# Side-chain replacements in an antibody Fv against an SRPBCC family protein

A leucine stood out from a helix on the target, an SRPBCC family protein from the Terrabacteria group, amid a hydrophobic patch edged with charged residues. An antibody Fv was modeled against this surface. All structures and binding outcomes here came from computation, not measurement.

Target sequence: MAGFTLTEWIPRAPHEVFDFITTPGNAPTVMESVQSMVQTTDGPIGVGTRFRETRLMRGKQEHADLEVVDFEANALYAVKNVTEGFVTVYRYSFRPEADGTRVDLVCEVTTSGAKRLMLPLVVAAVKKEDGDHLVKLKQALQT

Starting Fv: VH: QVQLVQSGAEVKKPGASVKVSCKAFGYTFTDYFYHWVRQAPGQGLEWVGWIDPEFGSTNYAQKFQGRVTMTRDTSISTAYMELSRLRSDDTAVYYCARNAAYRLAFDIWGQGTMVTVSS VL: DIQMTQSPSSVSASVGDRVTIACRASESIGNYLNWYQQRPGKAPQLLIYAASKLASGVPSRFSGSGSGTDFTLTINSLQPEDFATYYCQQYEGVPLTFGGGTKLEIK

Here is the predicted structure of the unmutated complex.
Amino acid sequence: MAGFTLTEWIPRAPHEVFDFITTPGNAPTVMESVQSMVQTTDGPIGVGTRFRETRLMRGKQEHADLEVVDFEANALYAVKNVTEGFVTVYRYSFRPEADGTRVDLVCEVTTSGAKRLMLPLVVAAVKKEDGDHLVKLKQALQT
Amino acid sequence: QVQLVQSGAEVKKPGASVKVSCKAFGYTFTDYFYHWVRQAPGQGLEWVGWIDPEFGSTNYAQKFQGRVTMTRDTSISTAYMELSRLRSDDTAVYYCARNAAYRLAFDIWGQGTMVTVSS
Amino acid sequence: DIQMTQSPSSVSASVGDRVTIACRASESIGNYLNWYQQRPGKAPQLLIYAASKLASGVPSRFSGSGSGTDFTLTINSLQPEDFATYYCQQYEGVPLTFGGGTKLEIK
């Protein structure tokens, strides 16, 4: 299993943190390379909801399709992307802690065949882009 | 401009070793894997192996296991392939190439290095 | 190892012709197949990746199709610069393997 974990304490109630991160319009404020994230399915966010994410990567626009694969209000949120046979899943958990929220993010990347040997490179690239994600989330919610 | 520039032609005797260099220009060296592919005179292409320059990890085709060593020097953006215990059937042009993002496709190739093994 | 078989081994054609080159894998490789062009005395250049997607800067007269075990490179309206050797290459399994090549010669 290849991936990384992030953890951050945020001085906001779990519902505030959860609502902020599950609002796709906020993605650019918490992920540096993200230009937009737009829901492409109808209805409220839940398991099966899909988004189109657009990032500026090394001067090029790149698009990714995301699908919500786990959703428990104010507690759990997971999104999956499949790109070129690499499956990336971000799993957030939100726990009350003191007067705020402990947010844990687990990123897992999987693939098959010869591409498995590229997993360290792919994980490093994802971590370079998103490794400060929870720090930026905390900063966005403090102002 | 984006390019890979290889070291010059080599003539070796059987049993010797050869080390070929491949220097990257115009992009961040550690963002890609580096592959070595050889081509015997008049023949097709044969994959030798690759190196991940970030972590130094390698994977070699079984045929070359034990005779090939791939290394890199990130401070000068250079990948290396060393092939030992040379035989006459190792005579070939040796290419370095980088893979494209997220796929094992070789989007940039070096100019090739002729290695001739003769007595 | 996944073996890649190309046919024909050579073909003669004229400028303006349409040419089709076949590549067959010894087991399913999905769409994990690349095509390269190699002009005489030059390094190979990537033409097609993921079986059907054109690499940057490649003219639209080149196209790729297929999935699983059977793949095709098509060149519409041949140009003088298209006379070269063409290779397929799979990236489903290790070692990465190439087809034996198809030499496209001017008639």
């Amino acid at each position: 299993m290849a991936g990384f974990t992030l953890t951050e304490w945020i001085p906001r109630a779990p519902h505030e943190v959860f609502d902020f991160i599950t609002t796709p319009g906020n993605a650019p404020t918490v992920m540096e390379s993200v230009q937009s994230m737009v829901q492409t399915t109808d209805g409220p966010i839940g398991v099966g909801t899909r988004f189109r994410e657009t990032r500026l990567m090394r001067g090029k626009q790149e698009h990714a399709d995301l699908e919500v694969v786990d959703f428990e209000a104010n507690a759990l949120y997971a999104v999956k992307n499949v790109t070129e046979g690499f499956v990336t899943v971000y799993r957030y958990s939100f726990r009350p802690e003191a007067d705020g929220t402990r947010v844990d993010l687990v990123c897992e990347v999987t693939t098959s065949g010869a591409k498995r040997l590229m997993l360290p490179l792919v994980v490093a690239a994802v971590k370079k882009e998103d490794g400060d994600h929870l720090v930026k989330l905390k900063q966005a919610l403090q102002t | 401009q984006v390019q890979l520039v290889q070291s010059g032609a080599e003539v070796k005797k059987p049993g010797a070793s050869v080390k070929v260099s491949c220097k990257a220009f115009g992009y961040t060296f550690t963002d890609y894997f580096y592959h070595w592919v050889r081509q015997a005179p008049g023949q097709g292409l044969e994959w030798v192996g690759w190196i991940d320059p970030e972590f130094g990890s390698t994977n070699y085709a079984q045929k070359f296991q034990g005779r090939v060593t791939m290394t890199r020097d990130t401070s000068i953006s250079t990948a290396y392939m060393e092939l030992s215990r040379l035989r006459s059937d190792d005579t070939a042009v040796y290419y370095c190439a980088r893979n494209a993002a997220y796929r094992l496709a070789f989007d940039i190739w070096g100019q090739g290095t002729m290695v001739t093994v003769s007595s | 190892d996944i073996q890649m078989t190309q046919s024909p081994s050579s073909v003669s054609a004229s400028v303006g012709d349409r040419v089709t080159i076949a590549c067959r894998a010894s087991e399913s490789i999905g769409n994990y197949l690349n095509w390269y062009q190699q002009r005489p005395g030059k390094a190979p250049q990537l033409l097609i990746y993921a079986a059907s997607k054109l690499a940057s800067g490649v003219p639209s007269r080149f196209s790729g199709s297929g999935s699983g075990t059977d793949f095709t490179l098509t060149i519409n309206s041949l140009q003088p610069e298209d006379f070269a050797t063409y290779y397929c290459q799979q990236y489903e399994g290790v070692p990465l393997t190439f087809g034996g090549g198809t030499k496209l010669e001017i008639k």

Numbering is sequential along each chain, rather than by an antibody scheme.

## Heavy-chain E54K

The predicted binding outlook for heavy-chain E54K was positive relative to the start. The CDR-H2 glutamate had made no steady target contact, and the lysine only grazed target A124. Heavy-chain A101 settled against target L121 and V122, while heavy-chain F33, F55 and R103 lost contact with target L117, P120 and E84, respectively. These exchanges did not clearly explain the gain. The mutant became the current lead.

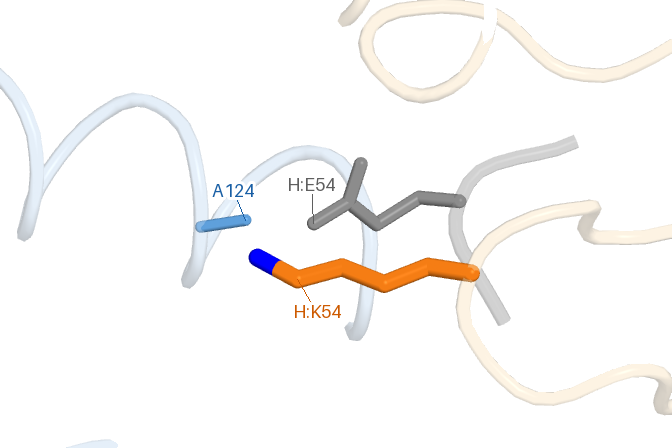
Heavy-chain E54K beside target A124, with the old side chain gray, the new one orange and the target blue. Only one of the repeated predictions is pictured each time, with dashes for its possible hydrogen bonds; a bond that most other predictions lack is treated as absent in the text.

## Light-chain Y32D+G93S

When light-chain Y32D+G93S was modeled, the complex was stabilized. In CDR-L1, the tyrosine had rested against target K115, whereas the aspartate formed a salt bridge with it. In CDR-L3, serine brushed target A114 as glycine had. Heavy-chain F55 regained target P120, and light-chain V94 lost its packing against target A114. The charge pair was the likelier source of the gain, though neither replacement was tested alone. Both were carried forward.

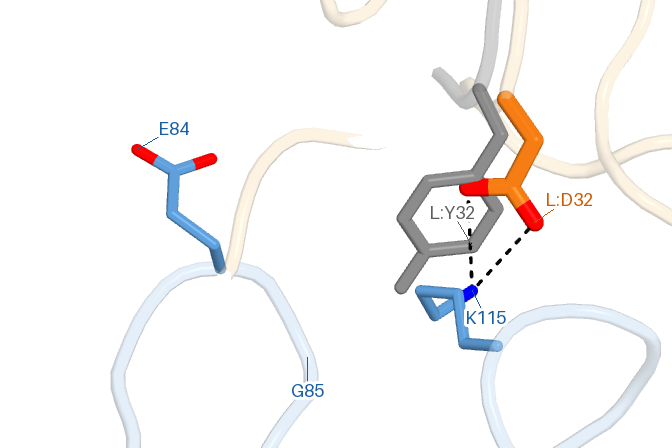
Light-chain Y32D with target E84, G85 and K115.

## Heavy-chain Y32Q

Heavy-chain Y32Q was expected to weaken binding. Both side chains at this CDR-H1 position only skimmed target L121, but heavy-chain A101 came away from target L121 and V122, and light-chain V94 from target L117. The aromatic ring may therefore have braced neighboring loops in a way glutamine could not. The tyrosine was kept.

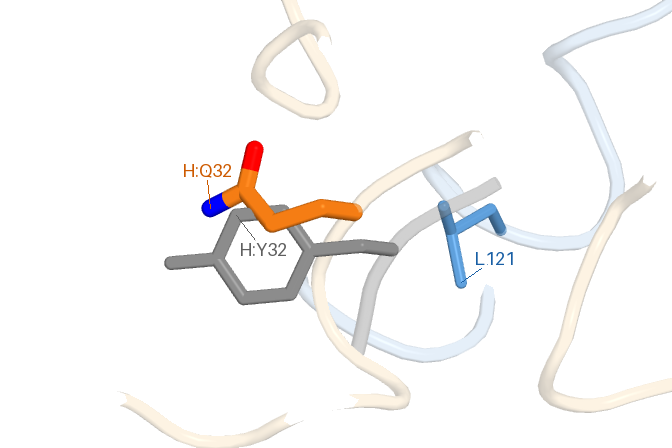
Heavy-chain Y32Q beside target L121.

## Heavy-chain F33G+A101L

Predicted binding strength for heavy-chain F33G+A101L was higher than for the current lead. The CDR-H1 phenylalanine had lain against target M118 and L121, while glycine hardly reached L121. In CDR-H3, alanine's packing against target L121 and V122 gave way to leucine's glancing contacts with M118, V122 and A125.

The new packing came from their neighbors: heavy-chain W50 met target M118 and L121, and heavy-chain D52 met target L121. Removing the ring plausibly let CDR-H2 close on the helix, although the two replacements were not separated. Both entered the current lead.

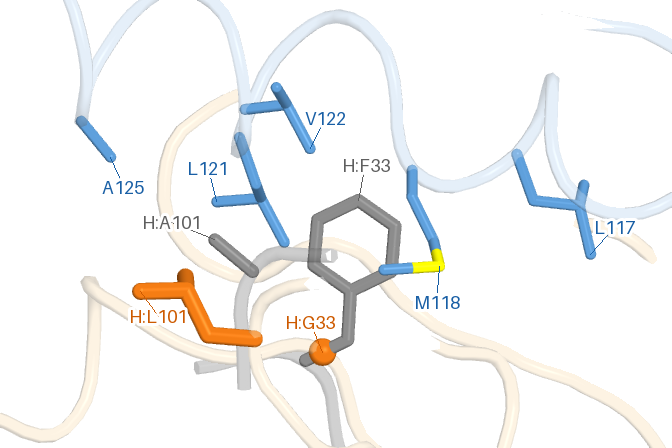
Heavy-chain F33G+A101L with target L117, M118, L121, V122 and A125.

## Heavy-chain A100G

Heavy-chain A100G looked, in the model, like neither a better nor a worse binder than the current lead. This CDR-H3 position lay at the fringe of target M118 with or without its methyl group. Heavy-chain W50 lost its packing against target M118 and L121 at no evident cost, suggesting that those contacts alone did not account for the preceding gain. The replacement was not kept.

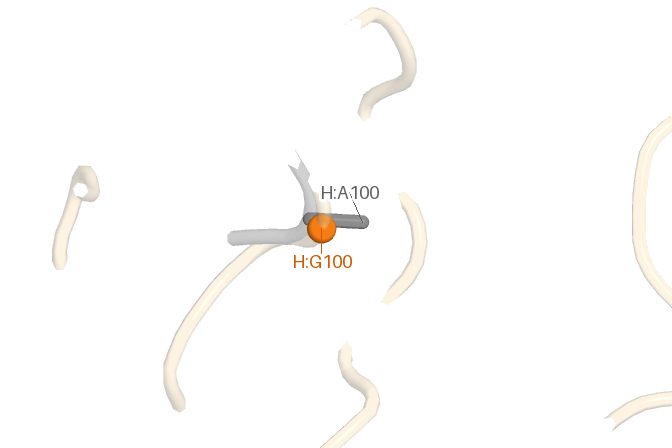
Heavy-chain A100G, with no target residue near enough to be drawn.

## Heavy-chain G33F+D52I

For heavy-chain G33F+D52I, the computed binding outlook was strongly negative. The restored phenylalanine again covered target M118 and L121, and isoleucine in CDR-H2 leaned on L121 as aspartate had. Light-chain Y91 gained target K115, while heavy-chain W50 lost target L121. Extra hydrophobic bulk thus did not help, even facing a hydrophobic patch. Crowding or loss of the carboxylate could have been responsible, and the pair was dropped.

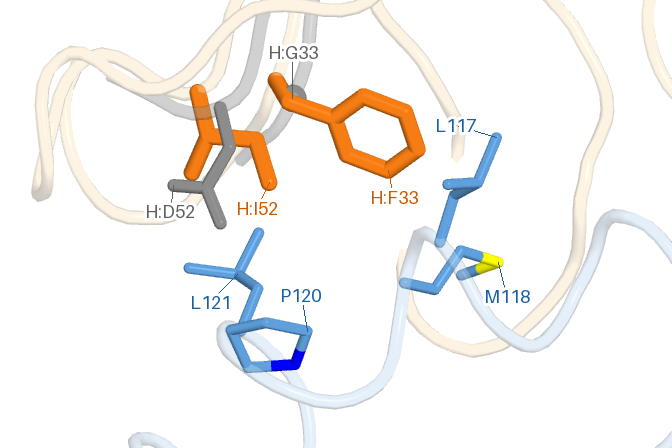
Heavy-chain G33F+D52I with target L117, M118, P120 and L121.

## Heavy-chain D52I+K54I

When heavy-chain D52I+K54I was modeled, the complex was greatly destabilized. Heavy-chain I52 retained contact with target L121, though heavy-chain W50 lost it. In the current lead, heavy-chain K54 lay along target L121 and A124, but isoleucine there found no steady partner. A long, flexible lysine could presumably reach where a shorter, branched side chain could not. Neither replacement was retained.

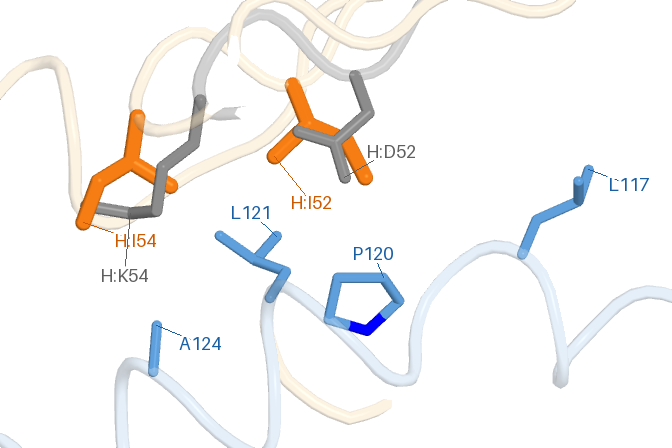
Heavy-chain D52I+K54I with target L117, P120, L121 and A124.

## Heavy-chain Y102R + light-chain E92W

Heavy-chain Y102R + light-chain E92W was expected to leave binding about as it was. The CDR-H3 tyrosine had packed against target E84 and V122. Arginine kept both and added target T83 and F86, its long side chain perhaps standing in for the ring. The CDR-L3 hydrogen bond to target A114 ran between backbones and survived the tryptophan.

Heavy-chain N99 gained target M118, and heavy-chain L101 gained target L121 and V122, while heavy-chain W50 lost target L121. The current lead stood.

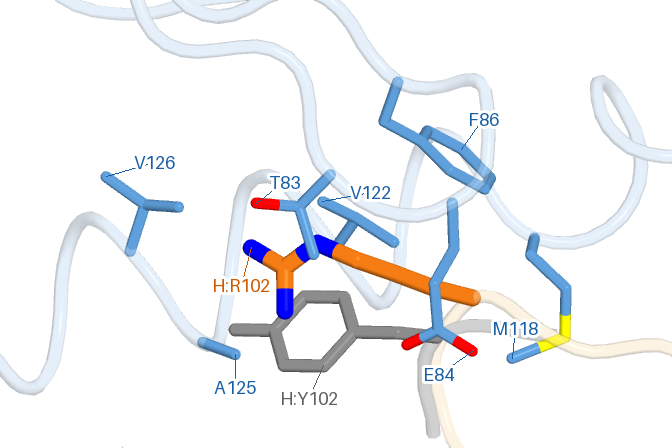
Heavy-chain Y102R among target residues including T83, E84, F86 and V122.

## Heavy-chain N99S

Computed binding strength for heavy-chain N99S seemed level with the current lead. Either small polar residue in CDR-H3 made only glancing contact with target M118. Heavy-chain L101 gained packing against target L121 and V122 as heavy-chain W50 lost target M118 and L121, possibly an even trade. The asparagine stayed.

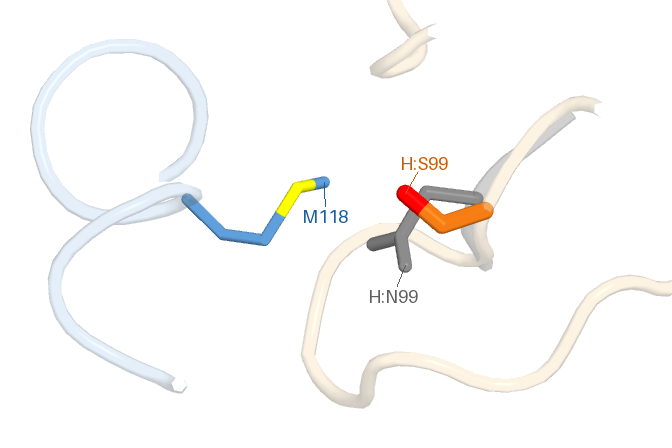
Heavy-chain N99S beside target M118.

## Heavy-chain D31E+D52P

Heavy-chain D31E+D52P looked like a far worse binder than the current lead in the prediction. The longer CDR-H1 glutamate kept aspartate's salt bridge to target K128 and added one to target R58. Proline, however, lost the contact with target L121. Although heavy-chain P53 picked up that leucine, heavy-chain W50 and K54 released it, and the lysine also left target A124. Consecutive prolines may have reshaped CDR-H2, outweighing any benefit from the added charge pair. The mutant was set aside.

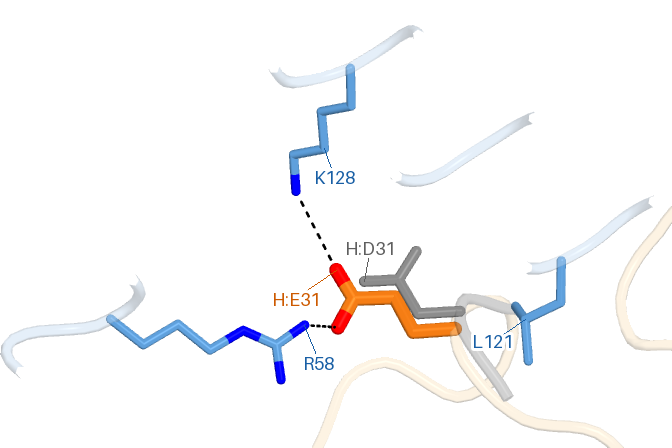
Heavy-chain D31E with target R58, L121 and K128.

## Heavy-chain G33N + light-chain L96K

The predicted outlook for heavy-chain G33N + light-chain L96K was strongly negative. The CDR-H1 glycine had lightly touched target L121, and the CDR-L3 leucine target A114. The mutant could not be placed reliably on the target, so its contacts were unknown. Burying an amide or a charge near the hydrophobic patch might have been costly, but neither could be singled out. Both were discarded.

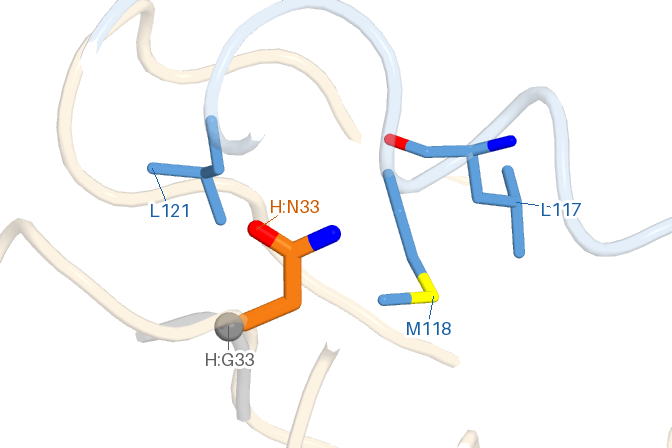
Heavy-chain G33N, laid onto the earlier design's pose, with target L117, M118 and L121.

## Heavy-chain D52I+A100G

Modeling heavy-chain D52I+A100G gave a destabilized complex. Isoleucine still met target L121, and glycine still grazed target M118. Heavy-chain K54 lost target L121, while heavy-chain L101 gained target V122 and light-chain Y91 gained target K115.

Because A100G alone had been neutral, D52I was the probable cause, perhaps because aspartate helped organize CDR-H2. The steeper falls when D52I accompanied G33F or K54I suggested that those replacements carried costs of their own. The current lead was unchanged.

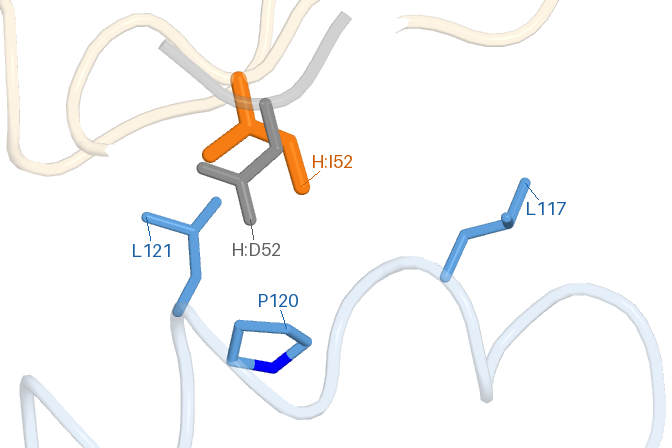
Heavy-chain D52I with target L117, P120 and L121.

## Heavy-chain R103S + light-chain S93T

Heavy-chain R103S + light-chain S93T was expected to leave binding essentially unchanged. Serine in CDR-H3 gave up arginine's salt bridge to target E84 and made no steady contact, while threonine in CDR-L3 brushed target A114 as before. Heavy-chain L101 gained target L121 and V122, heavy-chain Y102 gained target T83, and heavy-chain W50 lost target M118 and L121. The salt bridge apparently mattered little or was compensated. Neither replacement was adopted.

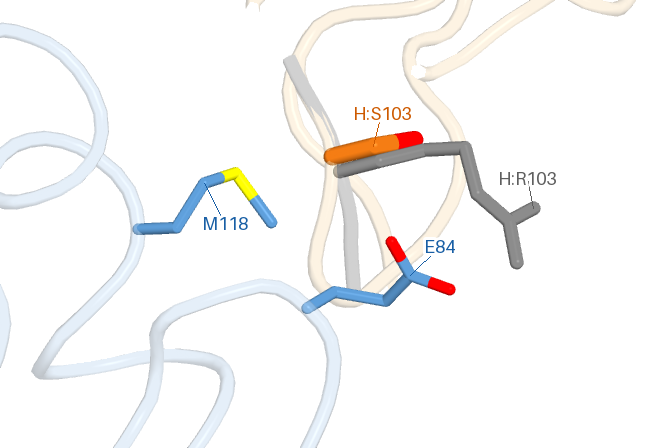
Heavy-chain R103S with target E84 and M118.

## Heavy-chain D52M+F55Q

Predicted binding strength for heavy-chain D52M+F55Q was far lower than for the current lead. Within CDR-H2, methionine reached target P120 as well as L121, and glutamine met P120 as phenylalanine had. Heavy-chain K54, however, lost target L121 and A124. Removing the aspartate may again have unsettled the loop, and an amide probably suited the proline ring less than an aromatic face did. The pair was not kept.

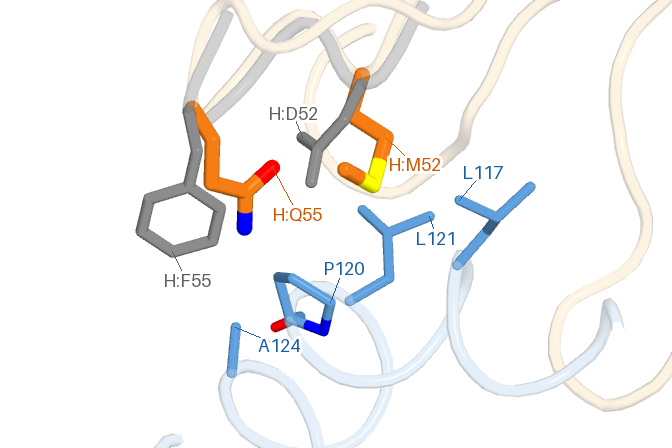
Heavy-chain D52M+F55Q with target L117, P120, L121 and A124.

## Heavy-chain F33G+E54K+A101L with light-chain Y32D+G93S

The best design overall combined heavy-chain F33G+E54K+A101L with light-chain Y32D+G93S. It was predicted to bind far better than the start, with moderate confidence in the modeled interface.

Final Fv: VH: QVQLVQSGAEVKKPGASVKVSCKAFGYTFTDYGYHWVRQAPGQGLEWVGWIDPKFGSTNYAQKFQGRVTMTRDTSISTAYMELSRLRSDDTAVYYCARNALYRLAFDIWGQGTMVTVSS VL: DIQMTQSPSSVSASVGDRVTIACRASESIGNDLNWYQQRPGKAPQLLIYAASKLASGVPSRFSGSGSGTDFTLTINSLQPEDFATYYCQQYESVPLTFGGGTKLEIK

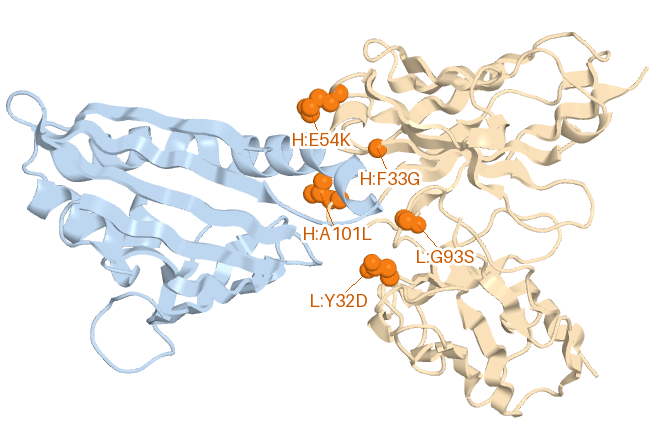
The whole final complex, with the target pale blue, the binder pale orange and side chains that differ from the start as orange spheres.

The predictions favored a binder that covered the target helix from L117 to A124 with heavy-chain CDR-H2: aromatics at 50 and 55, aspartate at 52, a long lysine at 54 and asparagine at 59. In the same chain, they favored glycine at 33 together with leucine at 101, and tyrosine over glutamine at 32. Heavy-chain Y102 and L104 extended the packing over target V122 and M118.

Around that patch, light-chain D32 paired with target K115, heavy-chain D31 with target K128, and light-chain K53 and heavy-chain R103 with target E84. Heavy-chain 99, 100, 102 and 103 and light-chain 92 and 93 tolerated the replacements tried. The predictions argued against pairing a polar heavy-chain 33 with a charged light-chain 96, against restoring bulk at heavy-chain 33, and most consistently against replacing heavy-chain D52 with a hydrophobic residue or proline.